# Reading the interface of a helical minibinder

Target, a response regulatory domain-containing protein from unclassified Chloroflexota: MVSLFLFWVEMRVVVFTGSRELSQNISLVLKMRWPELSLIEVSEAREAIELIHRQSPHVVILHFHPDAGDCPDLISQIRSFSDVPIIVLSKSQDVMDKVRVLEMGADDWIDPSSVPMEFIAKVNAILRRCPPTIITPSPLSSVAD

Starting binder, 77 residues: ESEFEKFMRELRKEMEEEEEKLYKEFEKMWNEIEKEEKKGEDSDKRKRELLKKFLGKFAKMHKRFDRRLEEFFRRNQ

Predicted starting complex, target first:
Amino acid sequence: MVSLFLFWVEMRVVVFTGSRELSQNISLVLKMRWPELSLIEVSEAREAIELIHRQSPHVVILHFHPDAGDCPDLISQIRSFSDVPIIVLSKSQDVMDKVRVLEMGADDWIDPSSVPMEFIAKVNAILRRCPPTIITPSPLSSVAD
Amino acid sequence: ESEFEKFMRELRKEMEEEEEKLYKEFEKMWNEIEKEEKKGEDSDKRKRELLKKFLGKFAKMHKRFDRRLEEFFRRNQ
């Protein structure tokens, strides 16, 4: 019996947010395009750093609040050791917030109220531009974690 | 280009076309929910149910394309 693992790529995502509703909605949206999704929600920066090291996610999603100052610091920390695609989710209307996070090394910025298909399209575009570490399914590979 | 490479290219193209039709249908229904939200209606439950409905539609599509790939390997044994 032939597996379709070569046709469907496992998608590993780390979501940094304090909102379980947001992470659940992200999971539903991404599963429409990537049925083999592994998404891990974290709300602590230290844990996010450890997960990025350990799990080598294909994309990191950072939920940025305008009044919190720690998102640029987290981006800088990730960039000290990884080129992983980083997308910032924020409702901020301050253009300087967007400039700041992009200058610190984020790859894109998305308003979380946008249409879900725009989110999928931006993730696709980032994966095309960044060299993917594609995990080709194999009989010996575990899908645990 | 091998027979397998040609098959995969055509299969991927067909799947992408069907995906686009599903995305357009989803977008229409999502926009209708947002019209109600602008009128002050609570839309969170309806949006979540729409996401779940379309997750099912995409899963059915993926299963159909999985079967076509399996058939290709069976025929080319």
């Amino acid at each position: 019996m032939v597996s379709l693992f070569l046709f469907w790529v496992e998608m590993r995502v780390v979501v940094f947010t304090g909102s379980r509703e947001l992470s659940q909605n992200i999971s539903l949206v991404l599963k429409m395009r990537w049925p083999e999704l592994s998404l891990i929600e974290v709300s602590e920066a230290r844990e996010a750093i450890e997960l990025i090291h350990r799990q080598s996610p294909h994309v990191v999603i950072l939920h940025f609040h305008p009044d919190a100052g720690d998102c640029p610091d987290l981006i800088s920390q990730i960039r000290s050791f990884s080129d992983v695609p980083i997308i910032v989710l924020s409702k901020s209307q301050d253009v300087m917030d967007k400039v700041r996070v992009l200058e610190m090394g984020a790859d894109d910025w998305i308003d979380p109220s946008s249409v879900p298909m725009e989110f999928i399209a931006k993730v696709n575009a980032i994966l095309r531009r960044c060299p993917p570490t594609i995990i080709t399914p194999s009989p010996l590979s575990s899908v645990a974690d | 280009e091998s027979e397998f490479e040609k098959f995969m290219r055509e299969l991927r193209k067909e799947m992408e076309e069907e995906e686009e039709k599903l995305y357009k249908e989803f977008e229409k229904m999502w926009n209708e929910i947002e019209k109600e939200e602008k009128k002050g209606e609570d839309s969170d439950k309806r949006k979540r149910e729409l996401l779940k409905k379309f997750l099912g539609k995409f899963a059915k599509m993926h299963k159909r394309f999985d079967r076509r790939l399996e058939e290709f390997f069976r025929r080319n044994q």

The site combined a helical stretch of the target from E21 to R33 with P35, the segment from S113 to M117, and residues around F7. Target L28, V29, M32, V115, P116 and M117 offered nonpolar surface, while E21, N25, K31 and R33 supplied polar or charged groups. The binder met them with two helices.

All structures and binding outcomes here were computed rather than measured. Each trial modified the best design so far, called the parent, and every change was made in the binder.

## Trial 1: L11I and M15L

Adding L11I and M15L was predicted to leave binding about the same, so the parent stayed. On the first helix, binder L11 had grazed target F7 and M15 had rested against it. Afterwards I11 had no stable contact and L15 only brushed target L6. Elsewhere, binder L51 gained target P116 while binder F26 lost target M32, so gains and losses may have balanced.

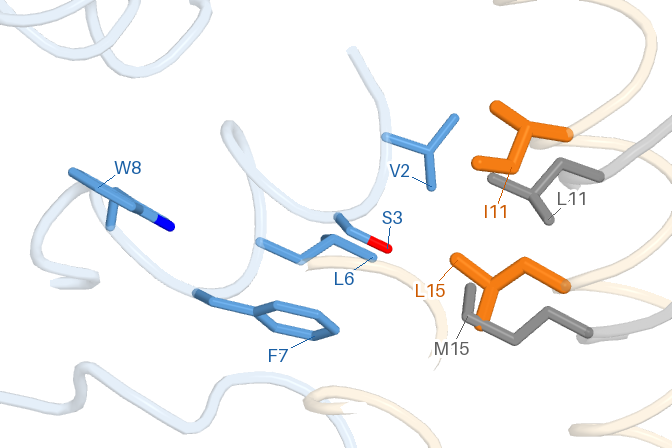
M15L and L11I near target L6, F7 and W8, with old side chains in gray, new ones in orange and target residues in blue. Dashes in these pictures mark polar contacts in a single prediction; the description keeps to bonds found in a majority of the models.

## Trial 2: W30D and F65M

The variant with W30D and F65M had far lower predicted affinity than the parent and was dropped. Binder W30 had covered target V115 and P116, whereas F65, on the second helix, had no steady partner. The variant could not be placed reliably. Replacing a broad aromatic ring with a small charged group plausibly left that nonpolar patch uncovered, although F65M may have contributed.

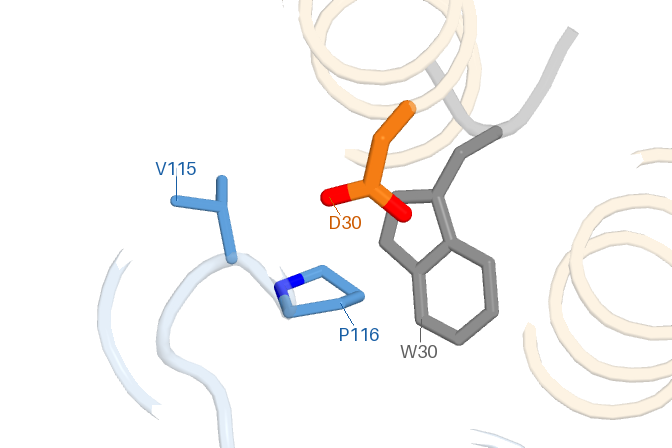
W30D beside target V115 and P116.

## Trial 3: L51F and L69K

Under L51F and L69K, modelled binding was far worse, and the parent was kept. Binder L51 had nestled against target L28 and V29, while L69, further along the second helix, made no lasting contact. No trustworthy pose emerged. Phenylalanine preserves nonpolar character but is larger and more rigid than leucine, so crowding was one possible cause.

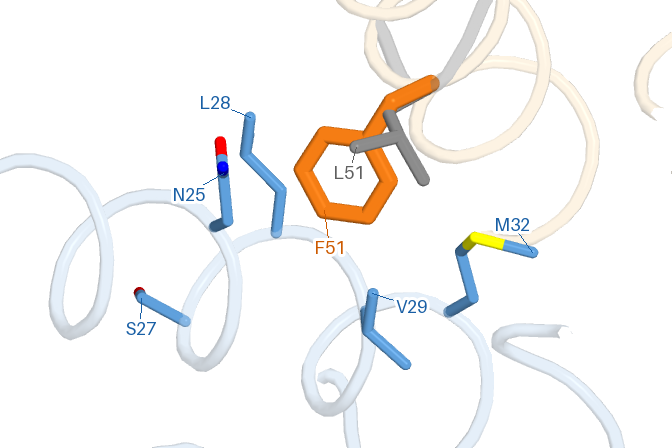
L51F near target L28, V29 and M32, with the variant laid onto the parent's pose.

## Trial 4: L11Y and E70V

Built from the parent, the variant with L11Y and E70V was predicted to be the weaker binder and was set aside. Binder L11 had only skimmed target F7, and E70 had no consistent contact. One change added an aromatic ring and the other introduced valine, which is less suited to helices. With the new pose uncertain, contacts did not explain the loss.

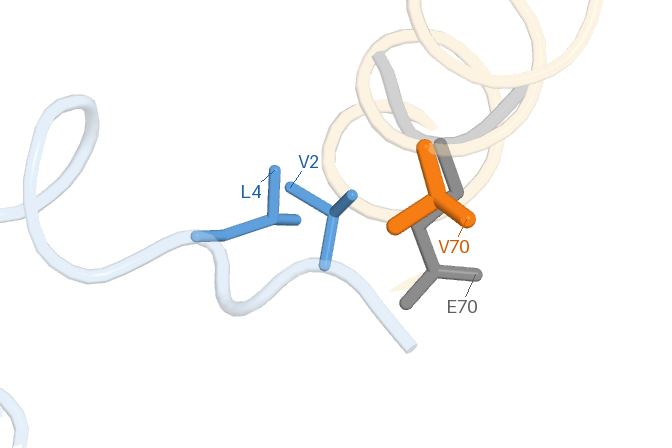
E70V near target V2 and L4, with the variant laid onto the parent's pose.

## Trial 5: L11E, D66E and L69Y

Adding L11E, D66E and L69Y was expected to weaken binding, so none was kept. Of these binder residues, only D66 had been well engaged, lying against target W8 and hydrogen bonding to it. Glutamate keeps the charge but reaches one carbon further, which might have disturbed that bond. Without a dependable pose, the three effects remained unresolved.

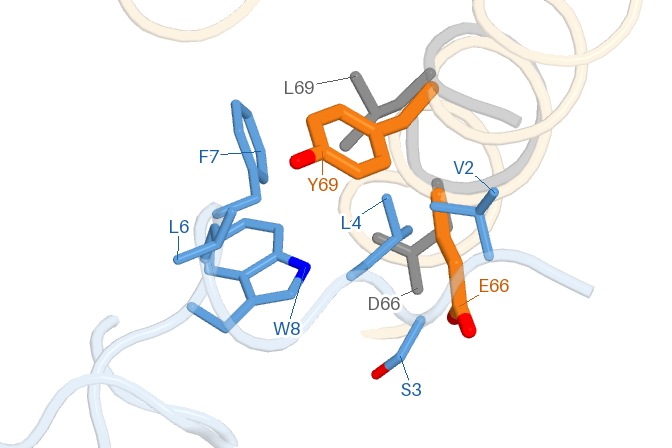
L69Y and D66E near target V2, F7 and W8, with the variant laid onto the parent's pose.

## Trial 6: E19R and H62Y

The variant with E19R and H62Y had higher predicted affinity and became the parent. Binder H62 had leaned on target P35. Y62 kept that contact, reached target W8 and M32, and hydrogen bonded to the M32 backbone. Tyrosine suits such a spot because its ring covers nonpolar surface while its hydroxyl can reach a backbone group.

Binder E19 had scarcely met target R33, whereas R19 lay against it despite their shared positive charge. The tyrosine offered the clearer chemical explanation, but neither change was tested alone.

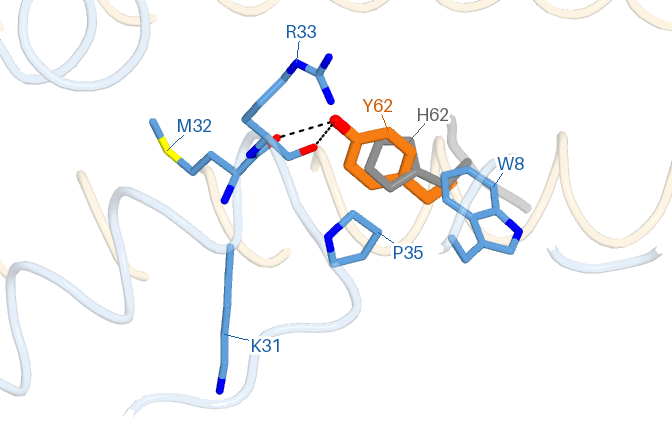
H62Y among target W8, M32 and P35.

## Trial 7: R12M and R19E

Under R12M and R19E, predicted binding was far worse, and both were discarded. In the parent, binder R12 had rested on target F7 and binder R19 on target R33. The variant had no reliable placement. Losing those contacts may have mattered, but the cause was unclear. Restoring a negative charge near target R33 looked attractive on paper and did not rescue the pair.

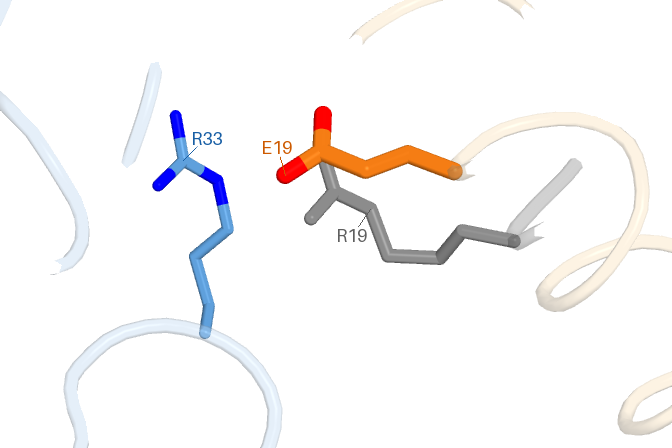
R19E beside target R33.

## Trial 8: F58W and L69E

The variant carrying F58W and L69E was modelled as a much weaker binder than its parent, which stayed. Binder F58 had sat against target M32, and L69 had no steady contact. The new complex could not be positioned with confidence. Tryptophan's larger ring may have fitted poorly beside target M32, though the added charge at binder position 69 could also have hurt.

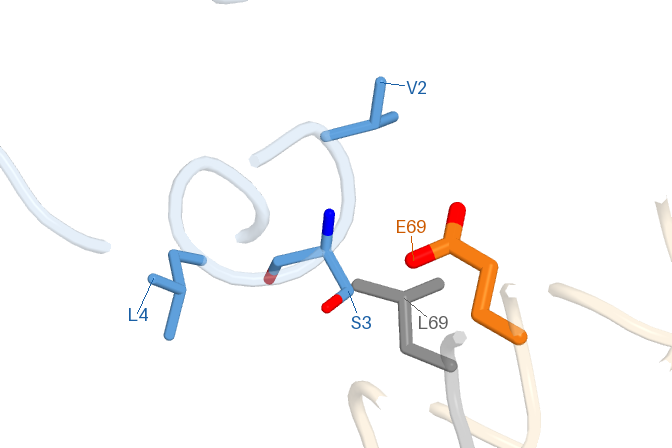
L69E near target V2, S3 and L4.

## Trial 9: R19K and L55F

Adding R19K and L55F was predicted to make binding far weaker, so neither was carried forward. Binder K19 remained near the positive charge of target R33 but lost the packing that arginine had provided. Binder L55 had contacted target K31, and F55 touched both L28 and K31. Wider contact thus came with a poorer result, perhaps because the bulky ring hindered the seating of the helix, or because lysine kept the repulsion without compensation.

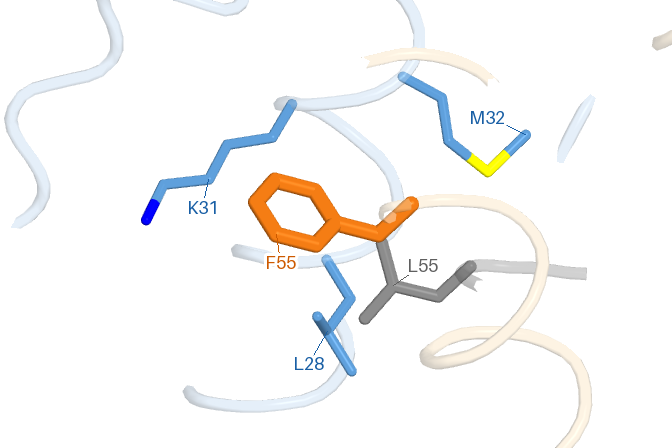
L55F beside target L28, K31 and M32.

## Trial 10: R19K and Y23P

With R19K and Y23P, computed affinity fell far below the parent's, and the variant was dropped. Binder Y23 had lain against target M117, and binder R19 against target R33. No convincing pose was found. Proline lacks the backbone hydrogen needed for helical hydrogen bonding, so distortion of the first helix was a reasonable suspect, with R19K a possible contributor.

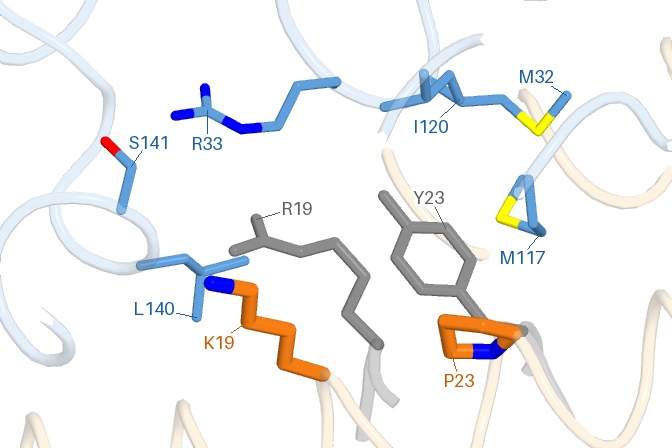
Y23P and R19K near target M32, R33 and M117.

## Trial 11: Y23L and F26D

Under Y23L and F26D, modelled binding was far worse, leaving the parent in place. Binder F26 had bridged target M32, P116 and M117, and binder Y23 had also touched M117. The variant's placement was uncertain. Burying aspartate among these nonpolar residues would strip away its water without supplying a charged partner, a likely cost that could not be separated from Y23L.

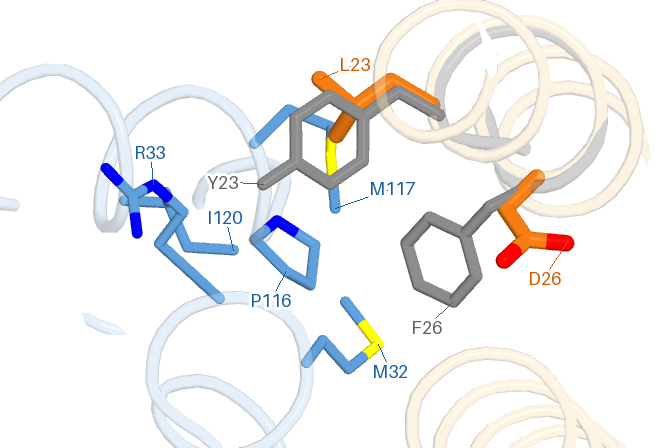
Y23L and F26D near target M32, P116 and M117, with the variant laid onto the parent's pose.

## Trial 12: Y23E, F26L and R48H

The variant built with Y23E, F26L and R48H was predicted to be the stronger binder and became the parent. Binder E23 still lay against target M117, so that contact did not require a ring. Binder L26 kept target M32 and P116 but gave up M117. On the second helix, H48 preserved the hydrogen bond to target N25 while losing arginine's salt bridge to target E21.

Elsewhere, binder W30 gained contact with target S114 and a hydrogen bond to the S113 backbone, binder L51 reached target M32, and binder L11 left target F7. The smaller side chains may together have let their neighbours settle more closely.

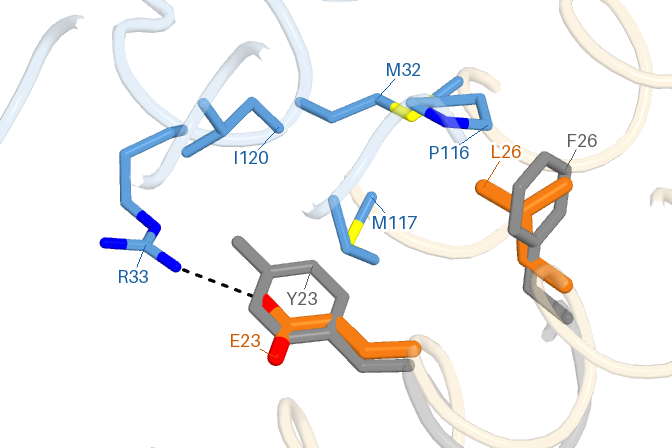
F26L and Y23E beside target M32, P116 and M117.

## Trial 13: D44S, H48L and L55A

Adding D44S, H48L and L55A made little difference to predicted binding, and the parent stayed. Binder S44 removed a negative charge near target E21. Binder L48 traded the hydrogen bond to target N25 for packing against Q24. Binder L55 had contacted target L28, K31 and M32, whereas A55 only grazed L28 and M32. Helpful and harmful effects may have cancelled.

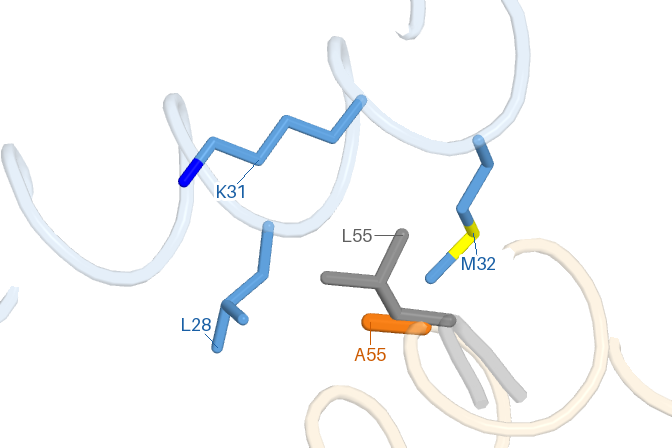
L55A near target L28, K31 and M32.

## Trial 14: R19A, E34K and K47R

The variant with R19A, E34K and K47R had predicted affinity similar to the parent's and was not adopted. Binder A19 lost both the packing and the repulsion at target R33. Binder position 34 still brushed target S113, while position 47 no longer did. The pose shifted, bringing binder W30 against target S113 and binder Y62 against target V2. Arginine at position 19 therefore seemed dispensable in this setting.

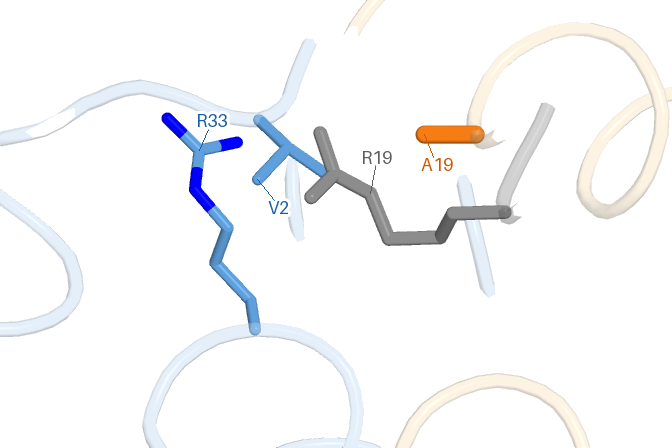
R19A with target V2 and R33.

## Trial 15: L11E and L55A

Under L11E and L55A, predicted binding was better, and this variant became the parent. Binder position 11 had no stable target contact before or after. Binder A55 kept target L28 but released K31 and M32. As the pose shifted, binder F65 gained target F7, while binder R19 and W30 lost their packing against target R33 and S114, respectively.

Alanine is small and favors helices, so it may have allowed a better overall fit. It had brought no net gain alongside different changes in trial 13, however, and L11E could have shared the credit.

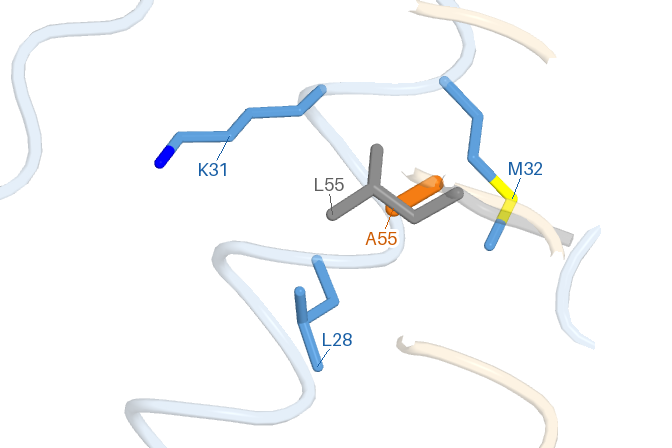
L55A beside target L28, K31 and M32.

## Trial 16: R12E, M15L and H48L

Built from that parent, the variant with R12E, M15L and H48L was the weaker binder in the prediction and was discarded. Binder positions 12 and 15 had no steady contacts in either design. Binder L48 again exchanged the hydrogen bond to target N25 for contact with Q24. The pose moved, and binder L51, A55 and F65 lost target M32, L28 and F7, respectively. The hydrogen bond may have helped align the second helix, with its loss possibly offset in trial 13.

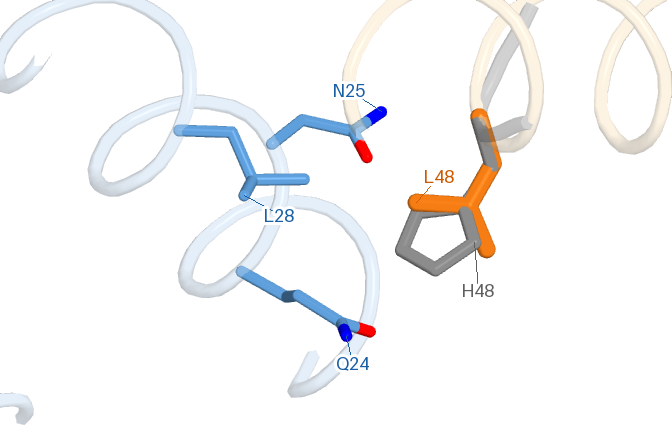
H48L near target Q24, N25 and L28.

## Trial 17: R12N, D44A and L69K

Adding R12N, D44A and L69K was expected to leave binding essentially unchanged, so the parent was retained. Binder N12, like R12, made no lasting contact. Binder A44 removed the like charge near target E21, again without a net benefit. Binder K69 came to rest on target F7 as binder F65 left it, which may have been an even exchange.

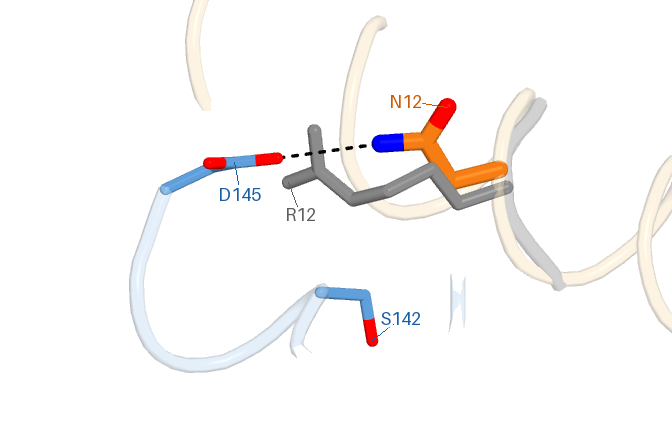
R12N with target S142 and D145, with the parent laid onto the new pose.

## The final design

The best design came from trial 15: ESEFEKFMREERKEMEEEREKLEKELEKMWNEIEKEEKKGEDSDKRKHELLKKFAGKFAKMYKRFDRRLEEFFRRNQ

It carried L11E, E19R, Y23E, F26L, R48H, L55A and H62Y. Its predicted binding was far better than the starting design's, and its interface was modelled with confidence.

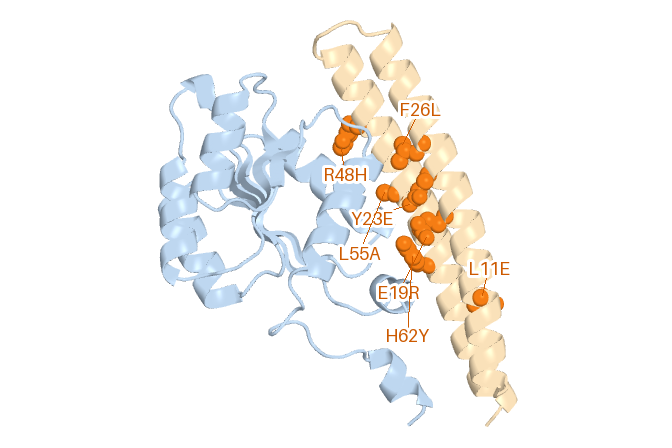
The final complex, with the target in pale blue, the binder in pale orange and side chains that differ from the start as orange spheres.

## What this target wants from a binder

The predictions favored a nonpolar core of well-fitted side chains. Binder L26, L51, F54 and F58 gathered around target M32, with L51 also spanning target L28, V29 and P116. Around this core they favored rings that could hydrogen bond: binder W30 covered target V115 and P116 while bonding to the S113 backbone, binder Y62 covered target P35 while bonding to the M32 backbone, and binder H48 bonded to target N25. Alanine sufficed at binder position 55, as did glutamate at 23.

The predictions argued against aspartate at binder positions 26 and 30, proline within the first helix, and extra bulk at 51, 55 and 58, although each warning came from combined changes. Variants that removed like charges near target E21 or R33 brought no net gain. Overall, the predictions favored a close nonpolar fit around target M32 and P116, supported by hydrogen bonds at its edges.